User: The target is GspL, a type II secretion system protein from Psychrobacter, possibly just one domain of it.

Target sequence: MLHVWLRAQHSPLAVWHEDAQQWQTVDGWQQLQAIYGSHKNNAHKTLCLYFPSSHLLQVDTEFTAAQLKQLGVSGKQYLFEEMSLAPVEQLAIRQISHTDRHQLYALSQNDIESWQQSTKLAGMTITALLPDFLLLPTPEEGQDSK

Starting minibinder, 69 residues: QYEEEEYLEIIKEEMEEKFIKLVEKFLKIFYLAGGMSEESAEEIKKTLSKIFKVNLKEWMERLREELRR

A model of the two together, with the target as the first chain:
Amino acid sequence: MLHVWLRAQHSPLAVWHEDAQQWQTVDGWQQLQAIYGSHKNNAHKTLCLYFPSSHLLQVDTEFTAAQLKQLGVSGKQYLFEEMSLAPVEQLAIRQISHTDRHQLYALSQNDIESWQQSTKLAGMTITALLPDFLLLPTPEEGQDSK
Amino acid sequence: QYEEEEYLEIIKEEMEEKFIKLVEKFLKIFYLAGGMSEESAEEIKKTLSKIFKVNLKEWMERLREELRR
């Protein structure tokens, strides 16, 4: 599996090299395919894409699990209306629940489809989408460690 | 000096634990291939742990310099 860091829409890609323990810059999806896509190595057919965290929306809700189920997809999308620049009907919604606490996350379906298209044209398949703040040295970059 | 290293080690362990829980959370959120295999999830966690340890080493060195005069 390749680990690919997408920092911004027109920025170079980065690929994690485990032996070197470093990110290496790749100038785009065509160069990614040229370097990694022409091998018979099945590990280069799938990738984990680290997307820019600014694209990820989050809402904590006080709704119960039953109320969230009753809202459905459209009702959950509407909870992002105030924070979404894109039309809320374009949002892919995911829910994480821990006991009585519920968190909703949203990512633009257009972004997901654009990234899937780019990877498909490179001859690869996205296995996982993860926010790129997971690649930063601390969860609270720029804060003191008290 | 000894207290400095003990303090830094406590911070390191807390950050590693929180990071793994955070990775596990986000692995559940955006999954595209019709469900994630246990093997793929473990590979991603292992690789992210290695990346995090490299970054944490650099962060710890900066913190150590701040604790010196």

Where does the binder sit?

Model: Its first helix lies against target R94, I96, Y105, F133 and L134, and its second against target H3, W16, E18 and the loop around P137. All structures and binding outcomes here are computed, with no experiments behind them. Each variant carries binder substitutions and is compared with the template, the best design so far.

User: Gain, loss or no change from I11T/L48I/I51F?

Model: A large predicted loss. Position 11 stays off the interface, I48 still meets target Y50, and F51 keeps target W16, W23 and L135. The contacts don't explain it, though phenylalanine may be too bulky there.

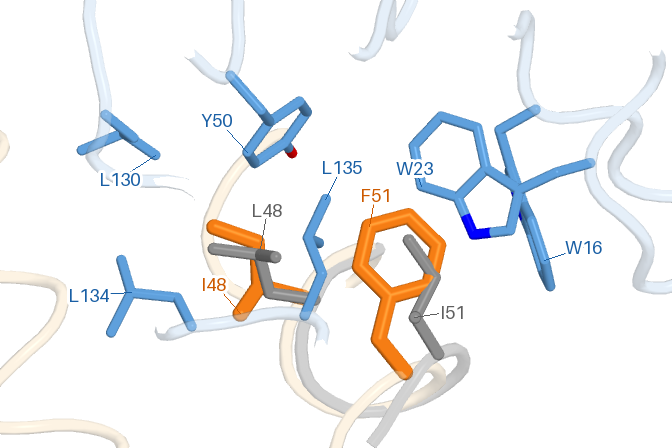
I51F and L48I near target W16, W23 and Y50, with old side chains gray, new ones orange and target residues blue. Dashes in these pictures mark polar contacts in a single prediction; a bond that most other predictions lack is treated as absent in the text.

User: Suppose V23F/I29V/T47Q were introduced. What would happen to binding?

Model: It would probably weaken. The shorter V29 no longer reaches target Y105. Q47 trades its hydrogen bond to target H3 for bonds to W16 and E18, while F23 only grazes target L134.

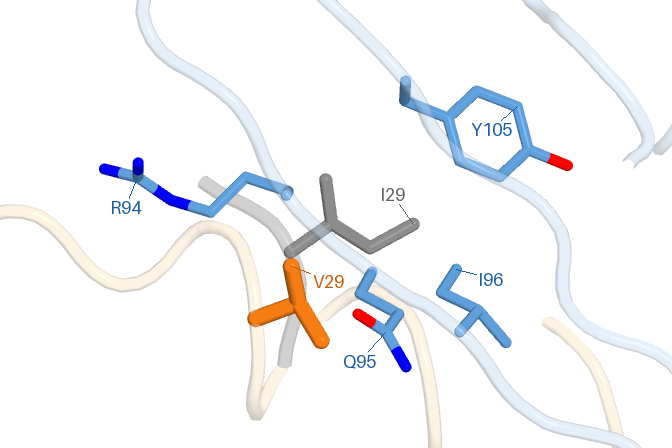
I29V beside target R94, I96 and Y105.

User: With F30L/Y31S/T47V, would the binder hold on more firmly?

Model: Yes, more firmly, the predictions say, so this becomes the template. L30 settles against target F51, giving up phenylalanine's broader contacts and a backbone hydrogen bond to target L129. S31 leaves target T127. V47 loses a hydrogen bond but still lies against target H3 and W16, whose rings may suit a nonpolar neighbour. No single substitution can be credited.

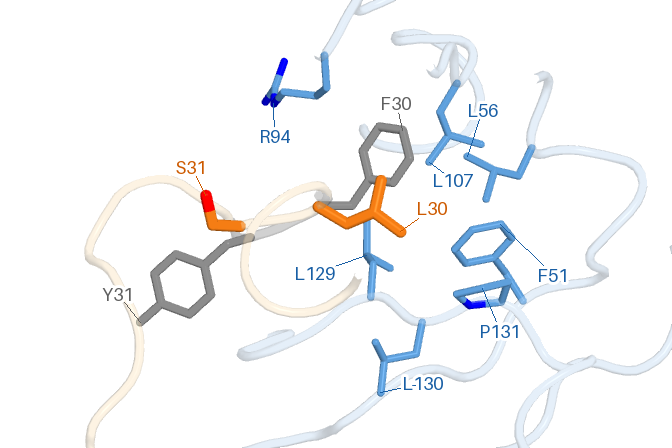
F30L and Y31S near target F51, L56 and R94.

User: Does V23T/I29D/L48I hurt binding?

Model: Yes, it is predicted to hurt badly. I29 lay against target R94, I96 and Y105, with a backbone hydrogen bond to R94; aspartate keeps only glancing contact. The binder shifts, and its K25 loses hydrogen bonds to target Q103 and Y105. A charge probably suits this greasy patch poorly.

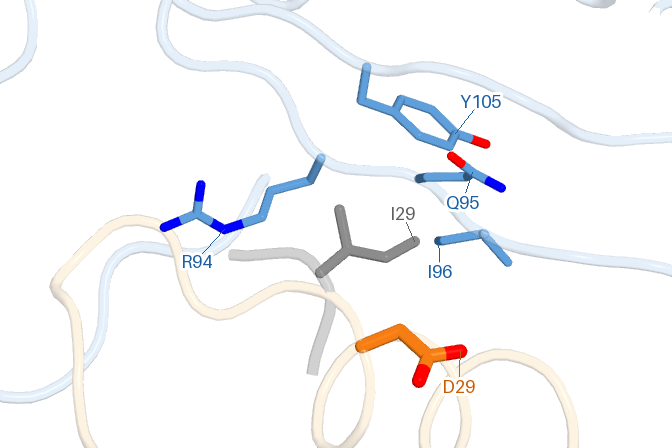
I29D beside target R94, I96 and Y105.

User: True or false: with L22F/L32E/M36A, the binder no longer binds as well as the template.

Model: True, it is predicted to bind far less well. Charged E32 abandons the hydrophobic target residues I126 and L129, and small A36 hardly reaches target T127. F22 retains target F133 and L134, so the loosened binder loop is a plausible cause.

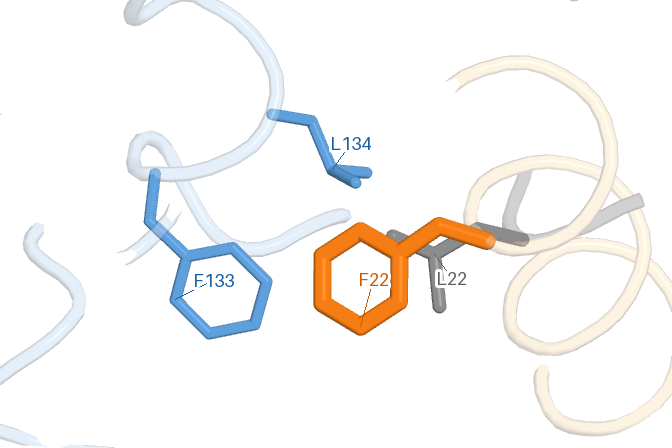
L22F beside target F133 and L134.

User: What happens when the binder carries Y7W/V23L/K50L/L67M?

Model: Binding probably deteriorates. L50 touches target W16 and E18 but cannot form lysine's salt bridge with E18. L23 loses target L134, and neither W7 nor M67 makes lasting contact.

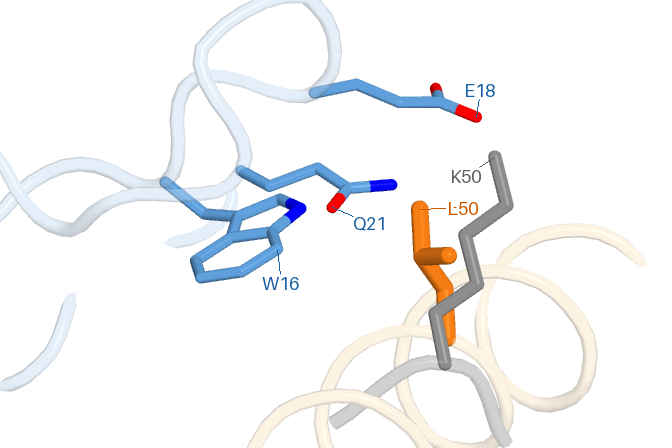
K50L near target W16, E18 and Q21.

User: Gain, loss or no change from I11Y/K50H/F52T?

Model: A predicted loss. H50 replaces the salt bridge to target E18 with a hydrogen bond, position 11 moves from target D144 to P139, and T52 just brushes the target. Binder V23 also loses target L134. No one cause stands out.

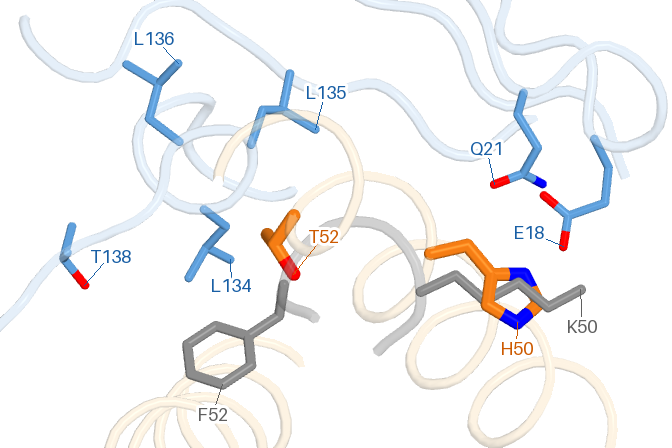
K50H and F52T near target E18, L134 and L135.

User: Suppose K25Y/S40W/R62K were introduced. What then?

Model: Binding would probably weaken. Y25 preserves the hydrogen bonds to target Q103 and Y105, W40 gains contact with target M1 and T127, and K62 skims target E140. However, binder L22, V23 and M36 each lose a contact, perhaps because the larger rings disturb the fit.

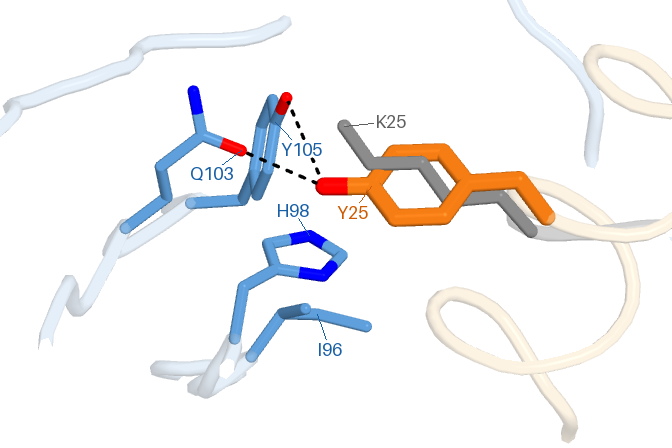
K25Y near target I96, Q103 and Y105.

User: Would L27Y/M36D/K50I/N55A give a firmer hold?

Model: No, a looser one is expected. I50 forfeits the salt bridge to target E18, and A55 the hydrogen bond to target L135's backbone. Y27 largely withdraws from target L130, and D36 leaves target T127.

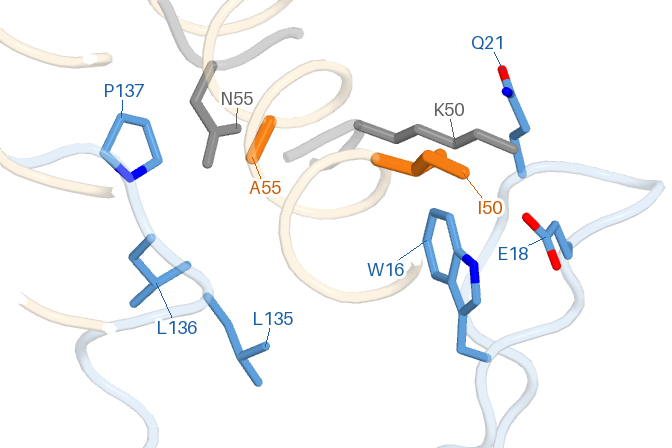
N55A and K50I near target E18, L135 and P137.

User: Does M15V/L22F/L27I/L63W hurt binding?

Model: Yes, severely, in the prediction. V15 and I27, both branched near the backbone, lose target T138 and L130 respectively, and W63 makes no stable contact. F22 keeps its partners, but binder K25 loses both hydrogen bonds. Both L22F variants fare very poorly, though neither isolates it.

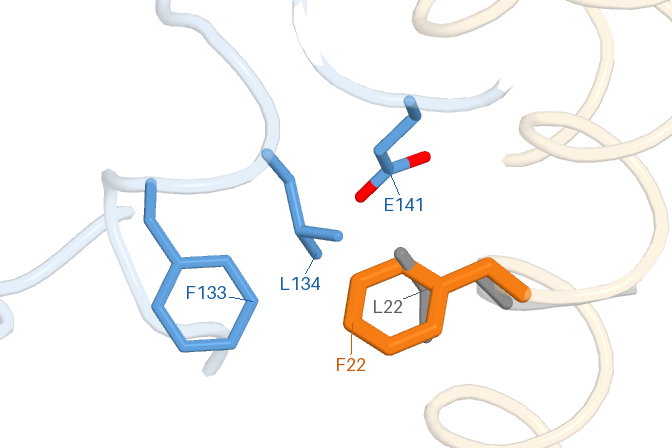
L22F near target F133, L134 and E141.

User: True or false: with M15L/I29R/I44V/N55V, the binder no longer matches the template.

Model: True, predicted binding is much weaker. Of isoleucine's partners, R29 keeps only target I96, possibly because target R94 repels it. V44 loses target H3, V55 the bond to target L135, and L15 its contact with target T138. The whole binder shifts.

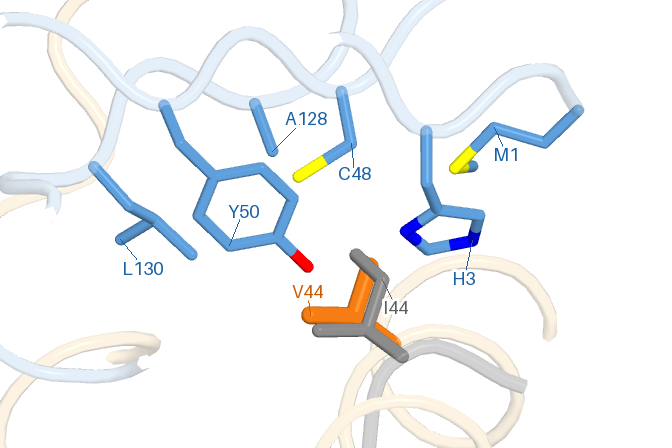
I44V near target M1, H3 and C48.

User: What happens with V23T/M36I/L48I/K50S?

Model: Binding probably improves, making this the new template. S50 hydrogen-bonds to target E18, so the salt bridge appears dispensable. I48 keeps target Y50 and L134, while T23 and I36 touch more lightly than their predecessors. Binder L30 gains target L56 and binder L32 gains target T127, which may explain the benefit. V23T and L48I are tolerated here, pointing to I29D in their earlier combination.

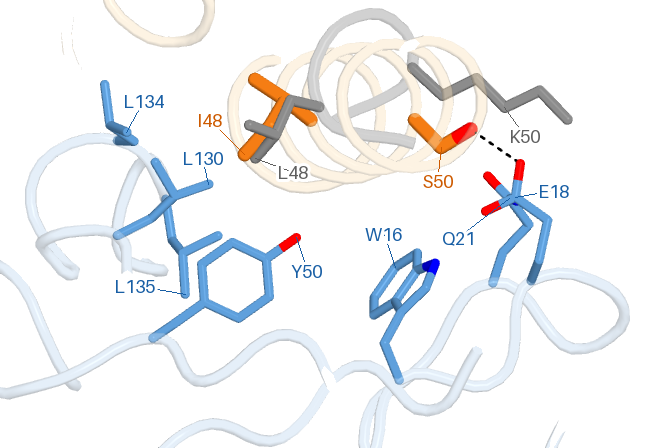
L48I and K50S near target E18, Y50 and L134.

User: Gain, loss or no change from F26Y/I29M/S50T/E58P?

Model: A loss, as modelled. M29 keeps isoleucine's contacts and T50 the bond to target E18, but Y26 loses target Y105, and binder K25 its bond to target Q103. P58 meets target P139, though proline may strain the binder's second helix.

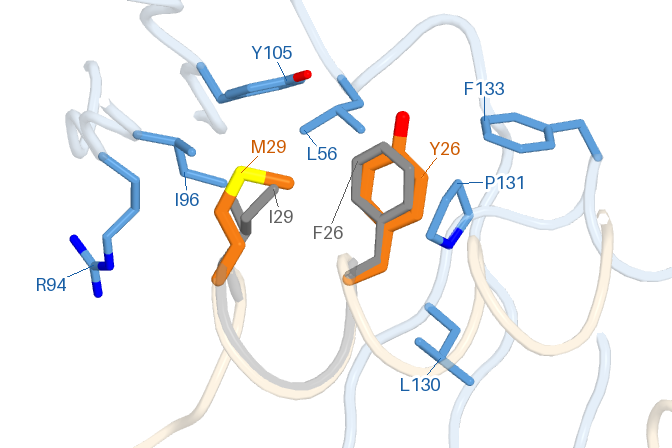
F26Y and I29M near target R94, Y105 and F133.

User: Suppose I29D/N55A/R69Q were introduced. How would binding respond?

Model: It would probably weaken greatly. D29 loses target R94 and Y105, and binder K25 again loses its hydrogen bonds. In this template N55 bonds to target L136's backbone, which alanine's side chain cannot do. Position 69 stays clear of the target.

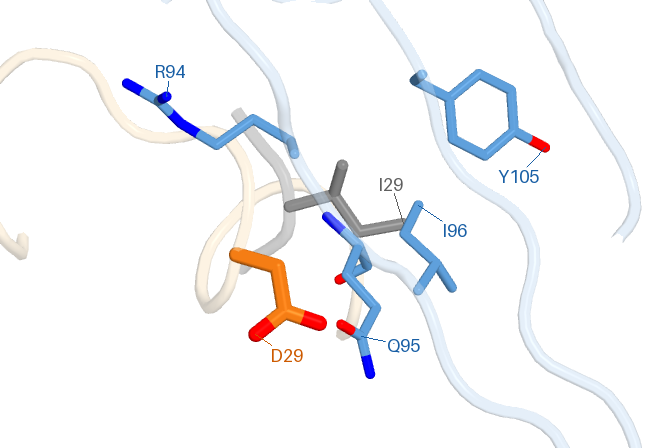
I29D beside target R94, I96 and Y105.

User: Would K25A/N55A/R62E make the binder hold more firmly?

Model: No, less firmly, by prediction. Each substitution removes hydrogen bonding: position 25 to target Q103 and Y105, 55 to target L136's backbone, and 62 to target P139's backbone. Still, the drop is smaller than when N55A accompanies I29D.

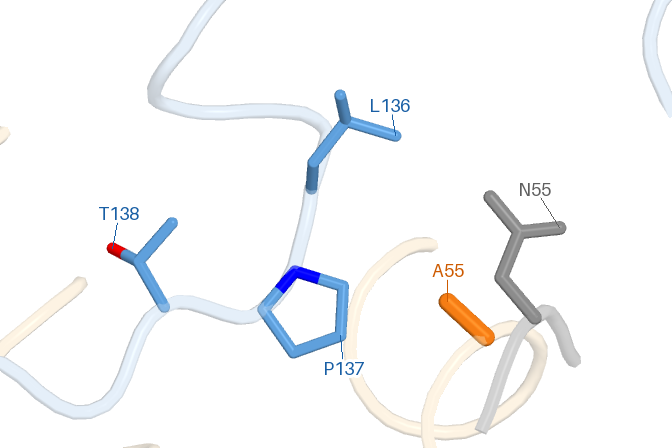
N55A beside target L136, P137 and T138.

User: Does I29D/F52Y/N55A hurt binding?

Model: Yes, the computed damage is large. Y52 keeps target L136 and adds P137, but D29 holds only target I96 and A55 loses its hydrogen bond. Binder L30 also leaves target F51 and L56, suggesting that the disruption at 29 spreads.

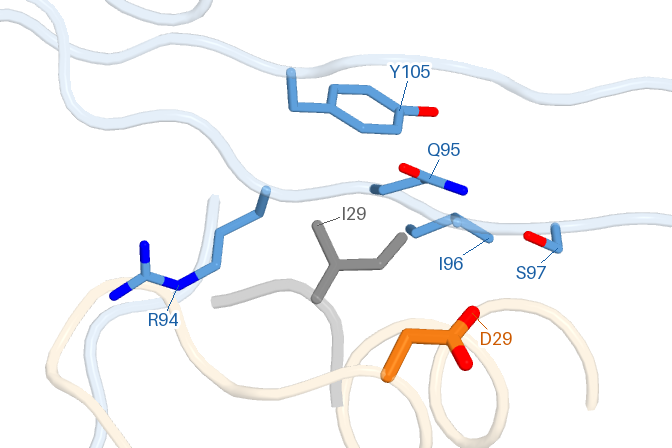
I29D near target R94, I96 and Y105.

User: True or false: with K21E/I29D/N55A/W59Y, the binder falls short of the template.

Model: True, far short in predicted binding. Position 21 stays off the interface, and Y59 meets target P137 instead of P139. D29 and A55 again lose their hydrogen bonds. Every variant with a charge at 29 suffers heavily, whatever accompanies it.

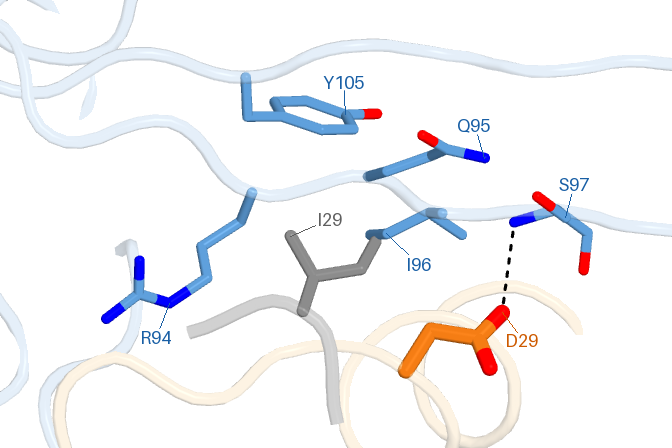
I29D with target R94, I96 and Y105.

User: Which design is best overall?

Model: The one carrying V23T/F30L/Y31S/M36I/T47V/L48I/K50S. It is predicted to bind better than the start, with a confidently modelled interface.

Final sequence: QYEEEEYLEIIKEEMEEKFIKLTEKFLKILSLAGGISEESAEEIKKVISSIFKVNLKEWMERLREELRR

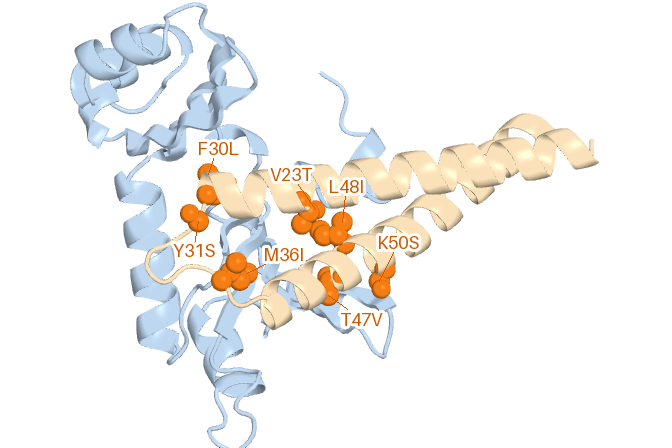
The final complex, with the target pale blue, the binder pale orange and side chains that differ from the start as orange spheres.

User: What does this target want from a binder?

Model: The predictions favor a hydrophobic face with hydrogen bonds along it. In and just after the first helix, that means binder I29 against target R94, I96 and Y105, aromatic F26 by target F133, and leucines at 27, 30 and 32 by target L130, F51 and L129 respectively. On the second helix, they favor aliphatic side chains at 44, 47, 48 and 51, covering target C48, H3, Y50 and W16.

The favored polar anchors are binder K25 to target Q103 and Y105, S50 to target E18, and N55 and R62 to the target backbone at L136 and P139.

The clearest thing to avoid is a charge at binder position 29. Glutamate at 32, phenylalanine at 22 or 51, and removing the N55 hydrogen bond also look unfavorable, though each appears only alongside other substitutions.